# Substitutions at the interface of a nanobody and a DUF5329 protein

The starting design is a nanobody (VHH) that sits against a largely helical face of its target, a DUF5329 domain-containing protein from Pseudomonadota. All structures here are computer-generated, and all effects on binding are predicted from them rather than measured.

Target sequence: MKRTLSTILFSLACGLSAAAPAPAPVRAEIDALLARLQASGCQFNRNGTWHSAADARNHLLRKLDYLEDKGKVQSTEQFIALAASGSSSSGKPYKVRCGAQVEAVDSAAWLGSELAAIRAGKRG

Starting binder sequence: EVQLVESGGGLVQPGRSLTLSCAASGFTLSSALVGWYRQAPGKQRELVAAIALDFTSYADSVKGRFTISRDNAKNSIYLQMNSLRPEDTALYYCAAQRNSFSRRYWGQGTQVTVSS

Backbone model:
Amino acid sequence: MKRTLSTILFSLACGLSAAAPAPAPVRAEIDALLARLQASGCQFNRNGTWHSAADARNHLLRKLDYLEDKGKVQSTEQFIALAASGSSSSGKPYKVRCGAQVEAVDSAAWLGSELAAIRAGKRG
Amino acid sequence: EVQLVESGGGLVQPGRSLTLSCAASGFTLSSALVGWYRQAPGKQRELVAAIALDFTSYADSVKGRFTISRDNAKNSIYLQMNSLRPEDTALYYCAAQRNSFSRRYWGQGTQVTVSS
């Protein structure tokens, strides 16, 4: 008489495939990365144009919202790879320059180094 | 104290390959931004390649020809340089820093000369 309840529960599982925020530890790392990025005073190149650290942070926050809507932020490294590496249309990597401005490094490698520093500080 | 020691430089003909090595002591490379820089006579020092965690970066002039790698067990990084050109002639430095806010440590450099 009530055997249809099991079928309804399986159907509800399919409806849960909507967008998902990044896991809490991952979101905490992303927030710390973006805070360090904004505090860095570095410039960030996207498609030939140099942006302030504040503009770069805002851009990455918009990318975070987009990627969370797609369920594609399961690790901080995934976020860096998908949001900060480069333009998918041009294939050009995003770049960072800091301080003396004698060097520009791929944004993904720069963020990777900042992530390593965040993790080292938390452990101890 | 922190030391970075480069090796593997030399004189090579155009089109040949070289592998540079950089061994670190007093500093752990696996969690740092580590890279190779070069300075040709009369030119500014430039970043050639960098590695941090799983991410690499290359200067446009070497992309596709040079490969950076890290061996965490030996606390060392390498630069594989293929298809060498005379314009690759420079003093090559290993450098490491914990992050963009930290002091950068430098090796003494190893000379690479690409000539006839």
């Amino acid at each position: 008489m009530k055997r249809t309840l099991s079928t309804i529960l399986f159907s509800l599982a399919c409806g849960l495939s909507a967008a998902a925020p990044a896991p809490a530890p991952v979101r905490a790392e992303i927030d710390a990365l973006l805070a360090r990025l904004q505090a860095s005073g570095c410039q960030f190149n996207r498609n030939g144009t140099w942006h302030s650290a504040a503009d770069a942070r805002n851009h990455l926050l918009r990318k975070l919202d987009y990627l969370e809507d797609k369920g594609k932020v399961q690790s901080t490294e995934q976020f860096i790879a998908l949001a900060a590496s480069g333009s998918s249309s041009s294939g050009k990597p995003y770049k960072v320059r800091c301080g003396a401005q004698v060097e520009a490094v791929d944004s993904a490698a720069w963020l990777g180094s900042e992530l390593a520093a965040i993790r080292a500080g938390k452990r101890g | 104290e922190v030391q970075l020691v480069e090796s593997g430089g030399g004189l090579v003909q155009p089109g040949r390959s070289l592998t540079l090595s950089c061994a670190a002591s007093g500093f752990t490379l696996s969690s740092a931004l580590v890279g190779w820089y070069r300075q040709a006579p009369g030119k500014q020092r430039e970043l050639v390649a960098a590695i941090a965690l799983d991410f690499t970066s290359y200067a446009d002039s070497v992309k596709g020809r040079f490969t950076i790698s890290r061996d965490n067990a030996k606390n060392s990084i390498y630069l594989q340089m293929n298809s060498l050109r005379p314009e690759d002639t420079a003093l090559y430095y290993c450098a490491a820093q914990r992050n963009s806010f930290s002091r950068r440590y430098w090796g003494q450099g190893t000379q690479v000369t690409v000539s006839s």

Residues are numbered sequentially along each chain, not by an antibody scheme. The binder's CDR2 loop lays A52, L53 and F55 along the target helix that includes A108 to A116, while binder S57 hydrogen-bonds to target D106. L33 of CDR1 rests on target S113. In CDR3, N99 meets target A117, S100 engages target W110 and E114, and F101 reaches target S40. The binder's framework adds L47, which lies against target E103 and V105.

## 1. L53K

Replacing L53 in CDR2 with lysine greatly reduces predicted binding. The leucine lies against target G112, L115 and A116, whereas the lysine variant cannot be placed reliably on the target. A likely reason is that this nonpolar patch offers little to compensate a charged group for the water it must shed.

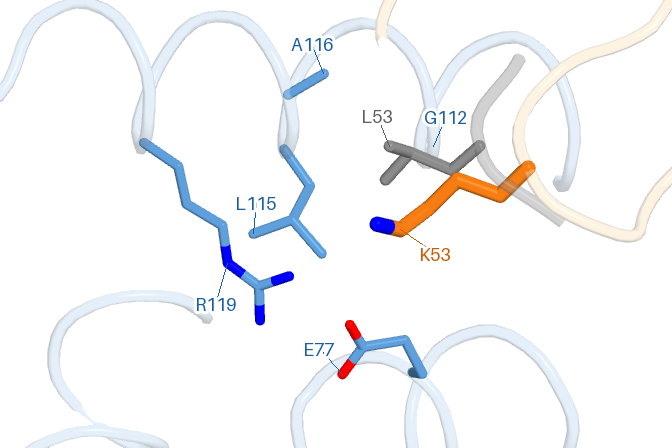
L53K near target G112, L115 and A116, with the old side chain in gray, the new one in orange and target residues in blue. The close-ups each come from a single predicted structure, whose polar contacts are dashed; the description keeps to bonds found in a majority of the models.

## 2. Y58W

The CDR2 substitution Y58W is predicted to be deleterious. Tyrosine only grazes target K95 and D106, and the tryptophan variant gains a backbone hydrogen bond to K95. That gain does not explain the decline, though the larger ring may be harder to accommodate.

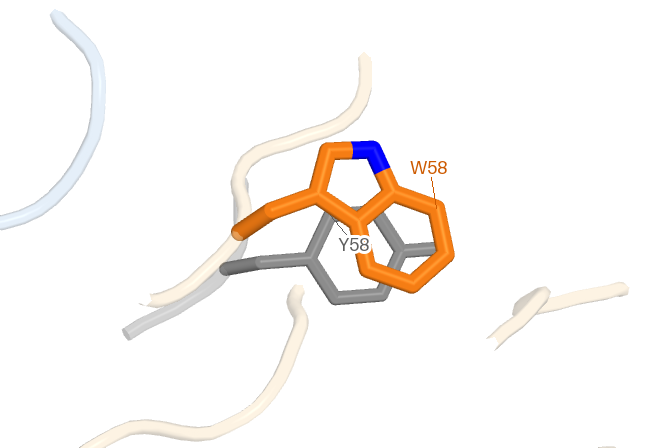
Y58W, with no target residue close enough to be drawn.

## 3. S100R

With S100R in CDR3, predicted binding is essentially unchanged, and the starting design is retained. Serine contacts target W110 and hydrogen-bonds to E114 through both backbone and side chain. Arginine keeps the W110 contact, replaces those bonds with a salt bridge and reaches target S40, which binder F101 loses. The gains and losses appear to cancel.

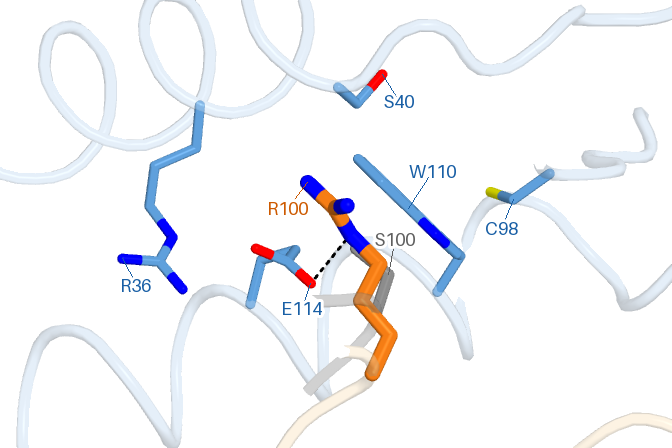
S100R among target R36, S40, W110 and E114.

## 4. Y58H and R98L

Combining Y58H in CDR2 with R98L in CDR3 reduces predicted binding. Histidine stays marginally in touch with target K95 but not D106, and neither residue at binder position 98 makes a lasting target contact. These small differences neither explain the outcome nor show which substitution is responsible.

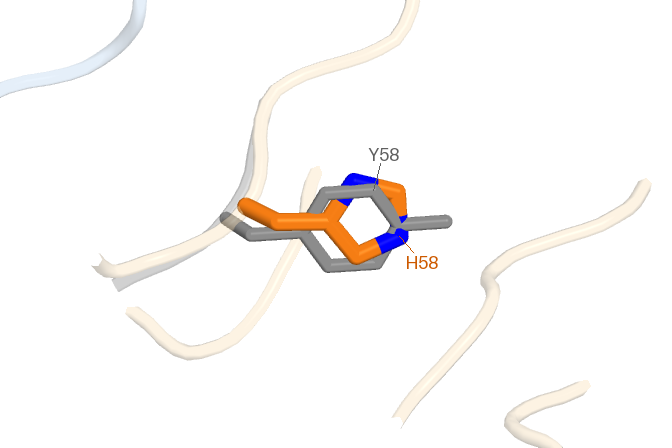
Y58H, with no target residue near enough to appear.

## 5. F55L

F55L, in CDR2, is predicted to be strongly deleterious. The phenyl ring spans neighboring target helices, touching E77, I80 and A81 on one and A108, A109 and G112 on the other. With leucine, no dependable bound arrangement emerges. Hydrophobicity alone seems insufficient, probably because a smaller, branched side chain cannot cover the same surface as a flat ring.

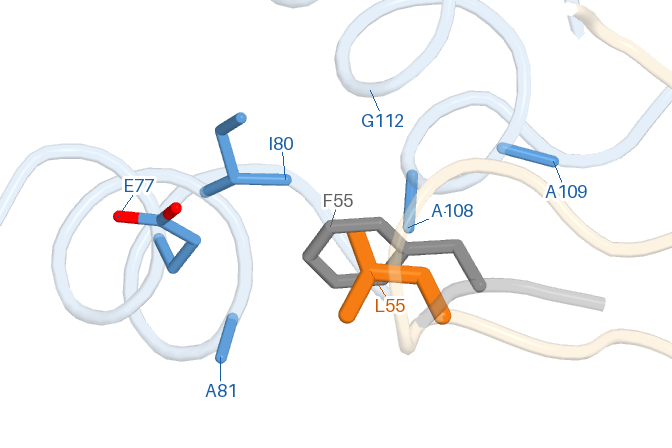
F55L beside target E77, I80, A81, A108, A109 and G112.

## 6. N99S

Predicted binding improves with N99S in CDR3, and this variant becomes the best design so far. Asparagine rests against target A117, while serine only skims R36, S113, E114 and A117. No new bond at this position accounts for the benefit. The smaller side chain may let the loop settle more comfortably against the target.

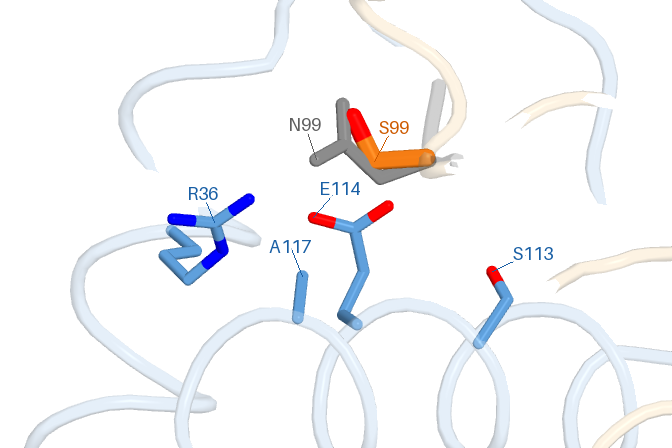
N99S among target R36, S113, E114 and A117.

## 7. S31E

Added to N99S, the CDR1 substitution S31E is predicted to be beneficial and is carried forward. Serine makes only glancing contact with target A116. The longer, negatively charged glutamate reaches target R123 and forms a salt bridge, the likely source of the gain.

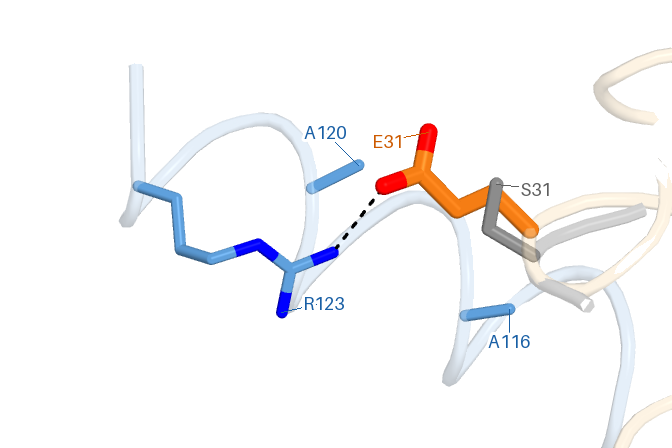
S31E beside target A116, A120 and R123.

## 8. E31G and A32P

Together, E31G and A32P in CDR1 improve predicted binding, so the best design so far now carries G31, P32 and S99. Glycine gives up the salt bridge to target R123 and lightly brushes G112, S113 and A116. Proline, like the alanine before it, scarcely meets target S113 and A116.

Other binder residues adjust. L33 exchanges its packing against target S113 for a backbone hydrogen bond, and framework Y37 takes over from L47 against target E103. Glycine permits unusual backbone angles and proline restricts them, so the pair may favorably reshape the loop, but neither can be credited alone.

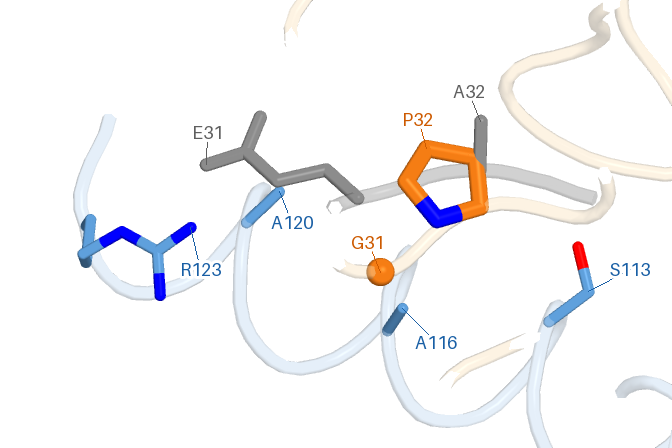
E31G and A32P near target S113, A116, A120 and R123.

## 9. F55Y

Tyrosine in place of F55 in CDR2 reduces predicted binding. The ring still meets target I80, A108, A109 and G112, but loses E77 and A81. The added hydroxyl presumably needs room or a polar partner that this site does not readily supply. Taken with F55L, this suggests a preference for an unadorned aromatic ring.

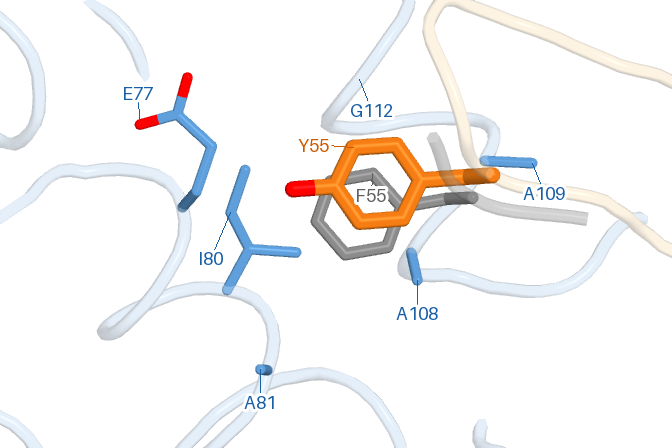
F55Y with target E77, I80, A81, A108, A109 and G112.

## 10. R104N

R104N, in CDR3, sharply reduces predicted binding. Arginine hydrogen-bonds to target Q101 and forms a salt bridge with E103, whereas the short, neutral asparagine holds neither. Target E103 also loses its packing with binder Y37, engages L47 instead and lies close to binder E46. An attraction is thus exchanged for a probable repulsion between acidic groups.

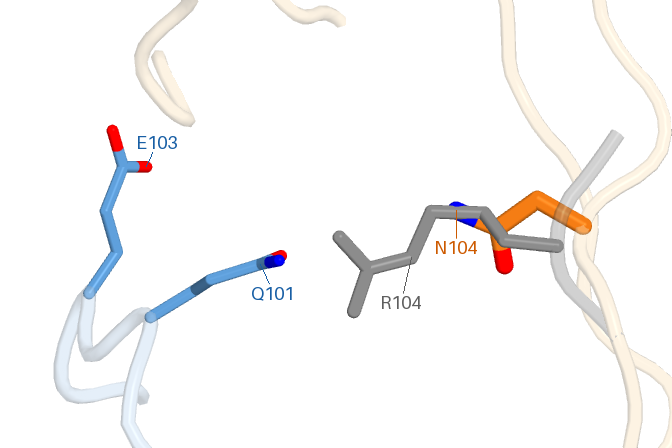
R104N beside target Q101 and E103.

## 11. R104H

Histidine at the same CDR3 position is predicted to be deleterious. It has no persistent target contact, so the bonds to target Q101 and E103 are again lost, this time without the framework contacts rearranging. Both replacements suggest that this target loop favors the reach and positive charge of arginine.

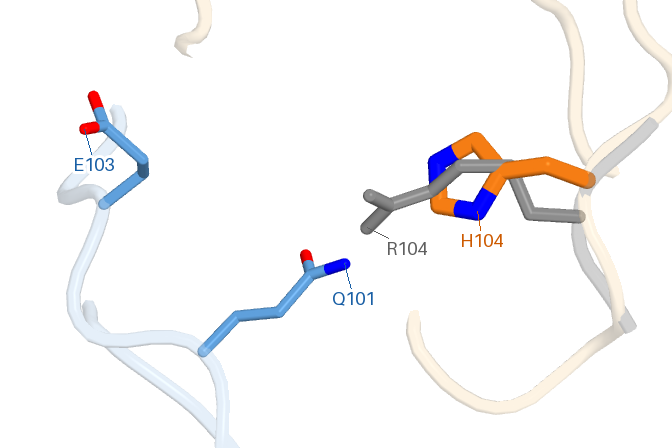
R104H beside target Q101 and E103.

## 12. L53D and S100T

The variant with L53D in CDR2 and S100T in CDR3 has greatly reduced predicted binding. Its placement is uncertain, so no new contacts can be assigned. Aspartate brings charge to the position facing target G112, L115 and A116, while threonine adds a methyl group where serine fits against target W110 and E114. L53K makes the aspartate a plausible cause, although the effects are not separated.

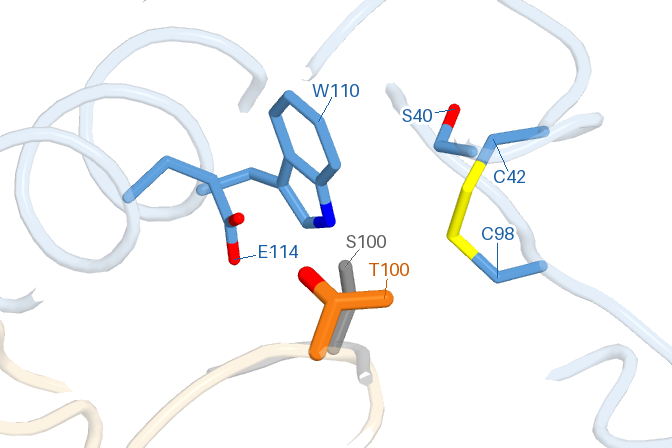
S100T near target S40, W110 and E114, with the variant laid onto the earlier design's pose.

## 13. A52I

Enlarging A52 in CDR2 to isoleucine is predicted to be highly deleterious. Alanine sits directly against target S113, and the isoleucine variant finds no well-defined position on the target. There is probably little room here for more than a methyl group.

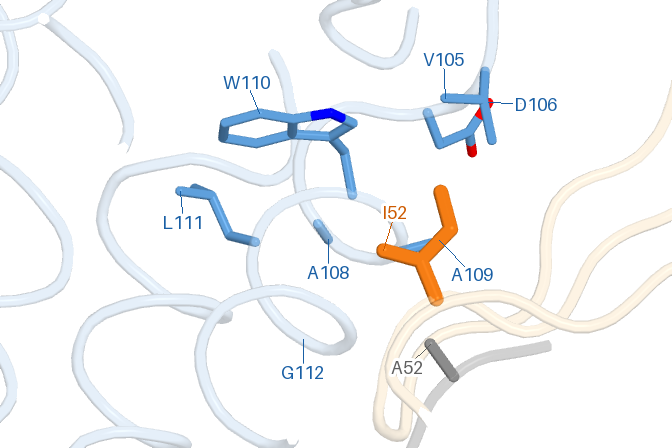
A52I near target V105, A109, W110 and G112, with the variant laid onto the earlier design's pose.

## 14. S99L

Predicted binding is much reduced by S99L in CDR3. Of serine's light contacts with target R36, S113, E114 and A117, leucine retains only the last. Its binder neighbors also suffer: S100 loses its packing with target W110 and its backbone hydrogen bond to E114, and F101 loses target R36. The extra bulk appears to lever the loop away.

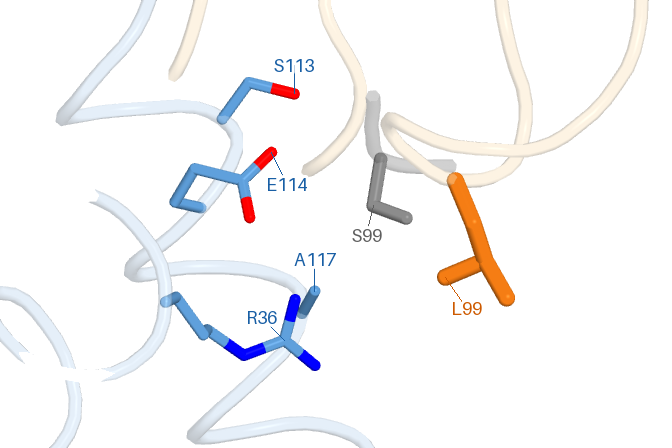
S99L among target R36, S113, E114 and A117.

## 15. S99G

S99G is predicted to be neutral, and serine stays in the best design so far. Glycine preserves the same faint contacts with target R36, S113, E114 and A117. Since the hydroxyl seems dispensable, while asparagine and leucine both fare worse, small size is probably what this CDR3 position needs.

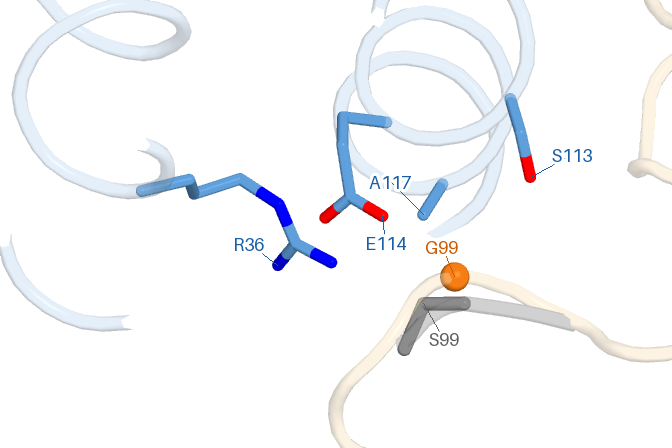
S99G with target R36, S113, E114 and A117.

## 16. L33Y and F101W

Introducing L33Y in CDR1 with F101W in CDR3 strongly reduces predicted binding. Tyrosine lies against target V105 and S113 but lacks leucine's contact with A109 and its backbone hydrogen bond to S113. Tryptophan keeps target A39 and S40 but loses R36. Both side chains are larger than those they replace, and either could disturb the fit.

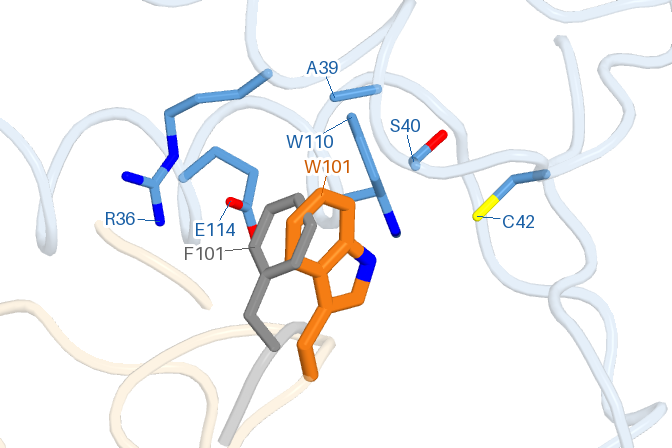
F101W near target R36, A39 and S40.

## 17. Y58V

Y58V in CDR2 leaves predicted binding about unchanged and is not adopted. Valine remains loosely in touch with target K95 and drops the marginal contact with D106. The tyrosine ring therefore seems to contribute little, although Y58W shows that even a peripheral position need not accept every replacement.

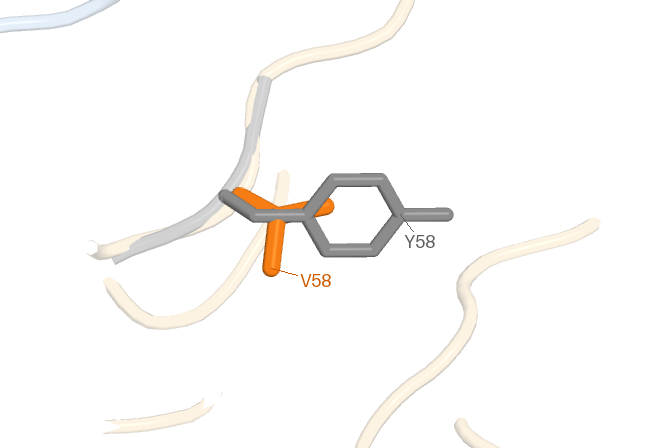
Y58V, with no target residue within drawing distance.

## 18. G31S and F101Y

G31S in CDR1 and F101Y in CDR3 are together predicted to be strongly deleterious. Of glycine's slight contacts, serine retains only target A116. Tyrosine hydrogen-bonds to the backbone of target R36 and S40 and still lies against S40, but gives up phenylalanine's packing with R36 and A39.

Farther away, target E103 loses its salt bridge with binder R104 and its packing with Y37, gains a backbone hydrogen bond with L47 and approaches the like-charged E46. The new hydrogen bonds apparently fail to offset these losses, which cannot be traced to either substitution alone.

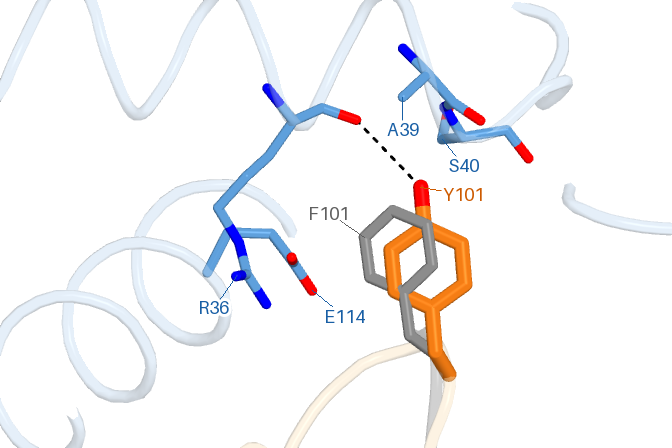
F101Y beside target R36, A39, S40 and E114.

## 19. L29S and S57L

A large reduction in predicted binding follows L29S in CDR1 combined with S57L in CDR2. Binder position 29 has no stable target contact before or after. At position 57, leucine cannot reproduce serine's hydrogen bonds to the backbone and side chain of target D106, and lies against A108 and A109 instead.

The binder shifts, losing the hydrogen bond from L33 to target S113 and the packing of Y37 and L47 against target E103 and V105. Loss of the polar anchor is a plausible cause, but L29S may also weaken the internal support of CDR1.

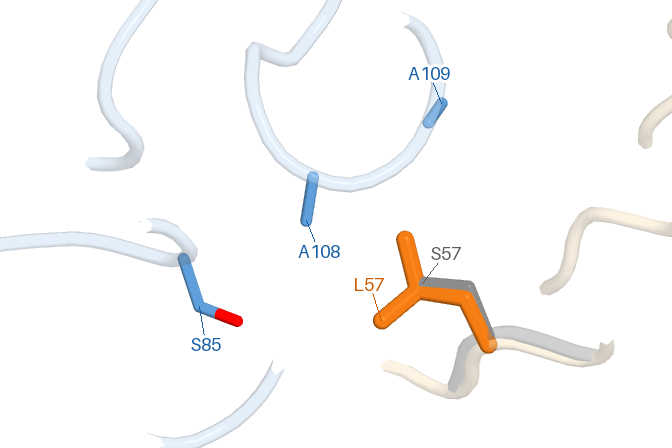
S57L near target S85, A108 and A109, with the old binder laid onto the new pose.

## The final design and what the target favors

The best design overall is variant 8, which differs from the start by S31G, A32P and N99S. Its predicted binding is greatly improved over the starting design, and its interface is modelled with confidence.

Final binder sequence: EVQLVESGGGLVQPGRSLTLSCAASGFTLSGPLVGWYRQAPGKQRELVAAIALDFTSYADSVKGRFTISRDNAKNSIYLQMNSLRPEDTALYYCAAQRSSFSRRYWGQGTQVTVSS

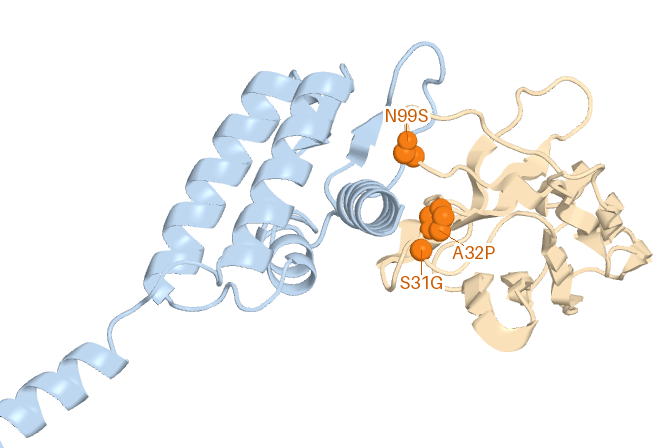
The final complex, with the target in pale blue, the binder in pale orange and side chains that differ from the start as orange spheres.

The predictions favor a closely fitted nonpolar center in the binder's CDR2: a small A52 against target S113, an aliphatic L53 over target G112, L115 and A116, and a plain phenyl ring at position 55 spanning the helices. Beyond it, they favor the long, positive R104 for target Q101 and E103.

The favored interface also includes hydrogen bonds from binder S57 to target D106, binder S100 to target E114, binder Y37 to target E103 and the backbone of binder L33 to target S113. Binder F101 covers target R36, A39 and S40. The individual needs of these positions are less certain, since most change only in combination or not at all, and position 100 tolerates arginine.

The retained gains appear to come from loop fit, with a small residue at binder position 99 and the glycine–proline pair at 31 and 32. The predictions argue against charge at 53, bulk at 52 or 99, leucine or tyrosine at 55, tryptophan at 58 and shorter, neutral side chains at 104.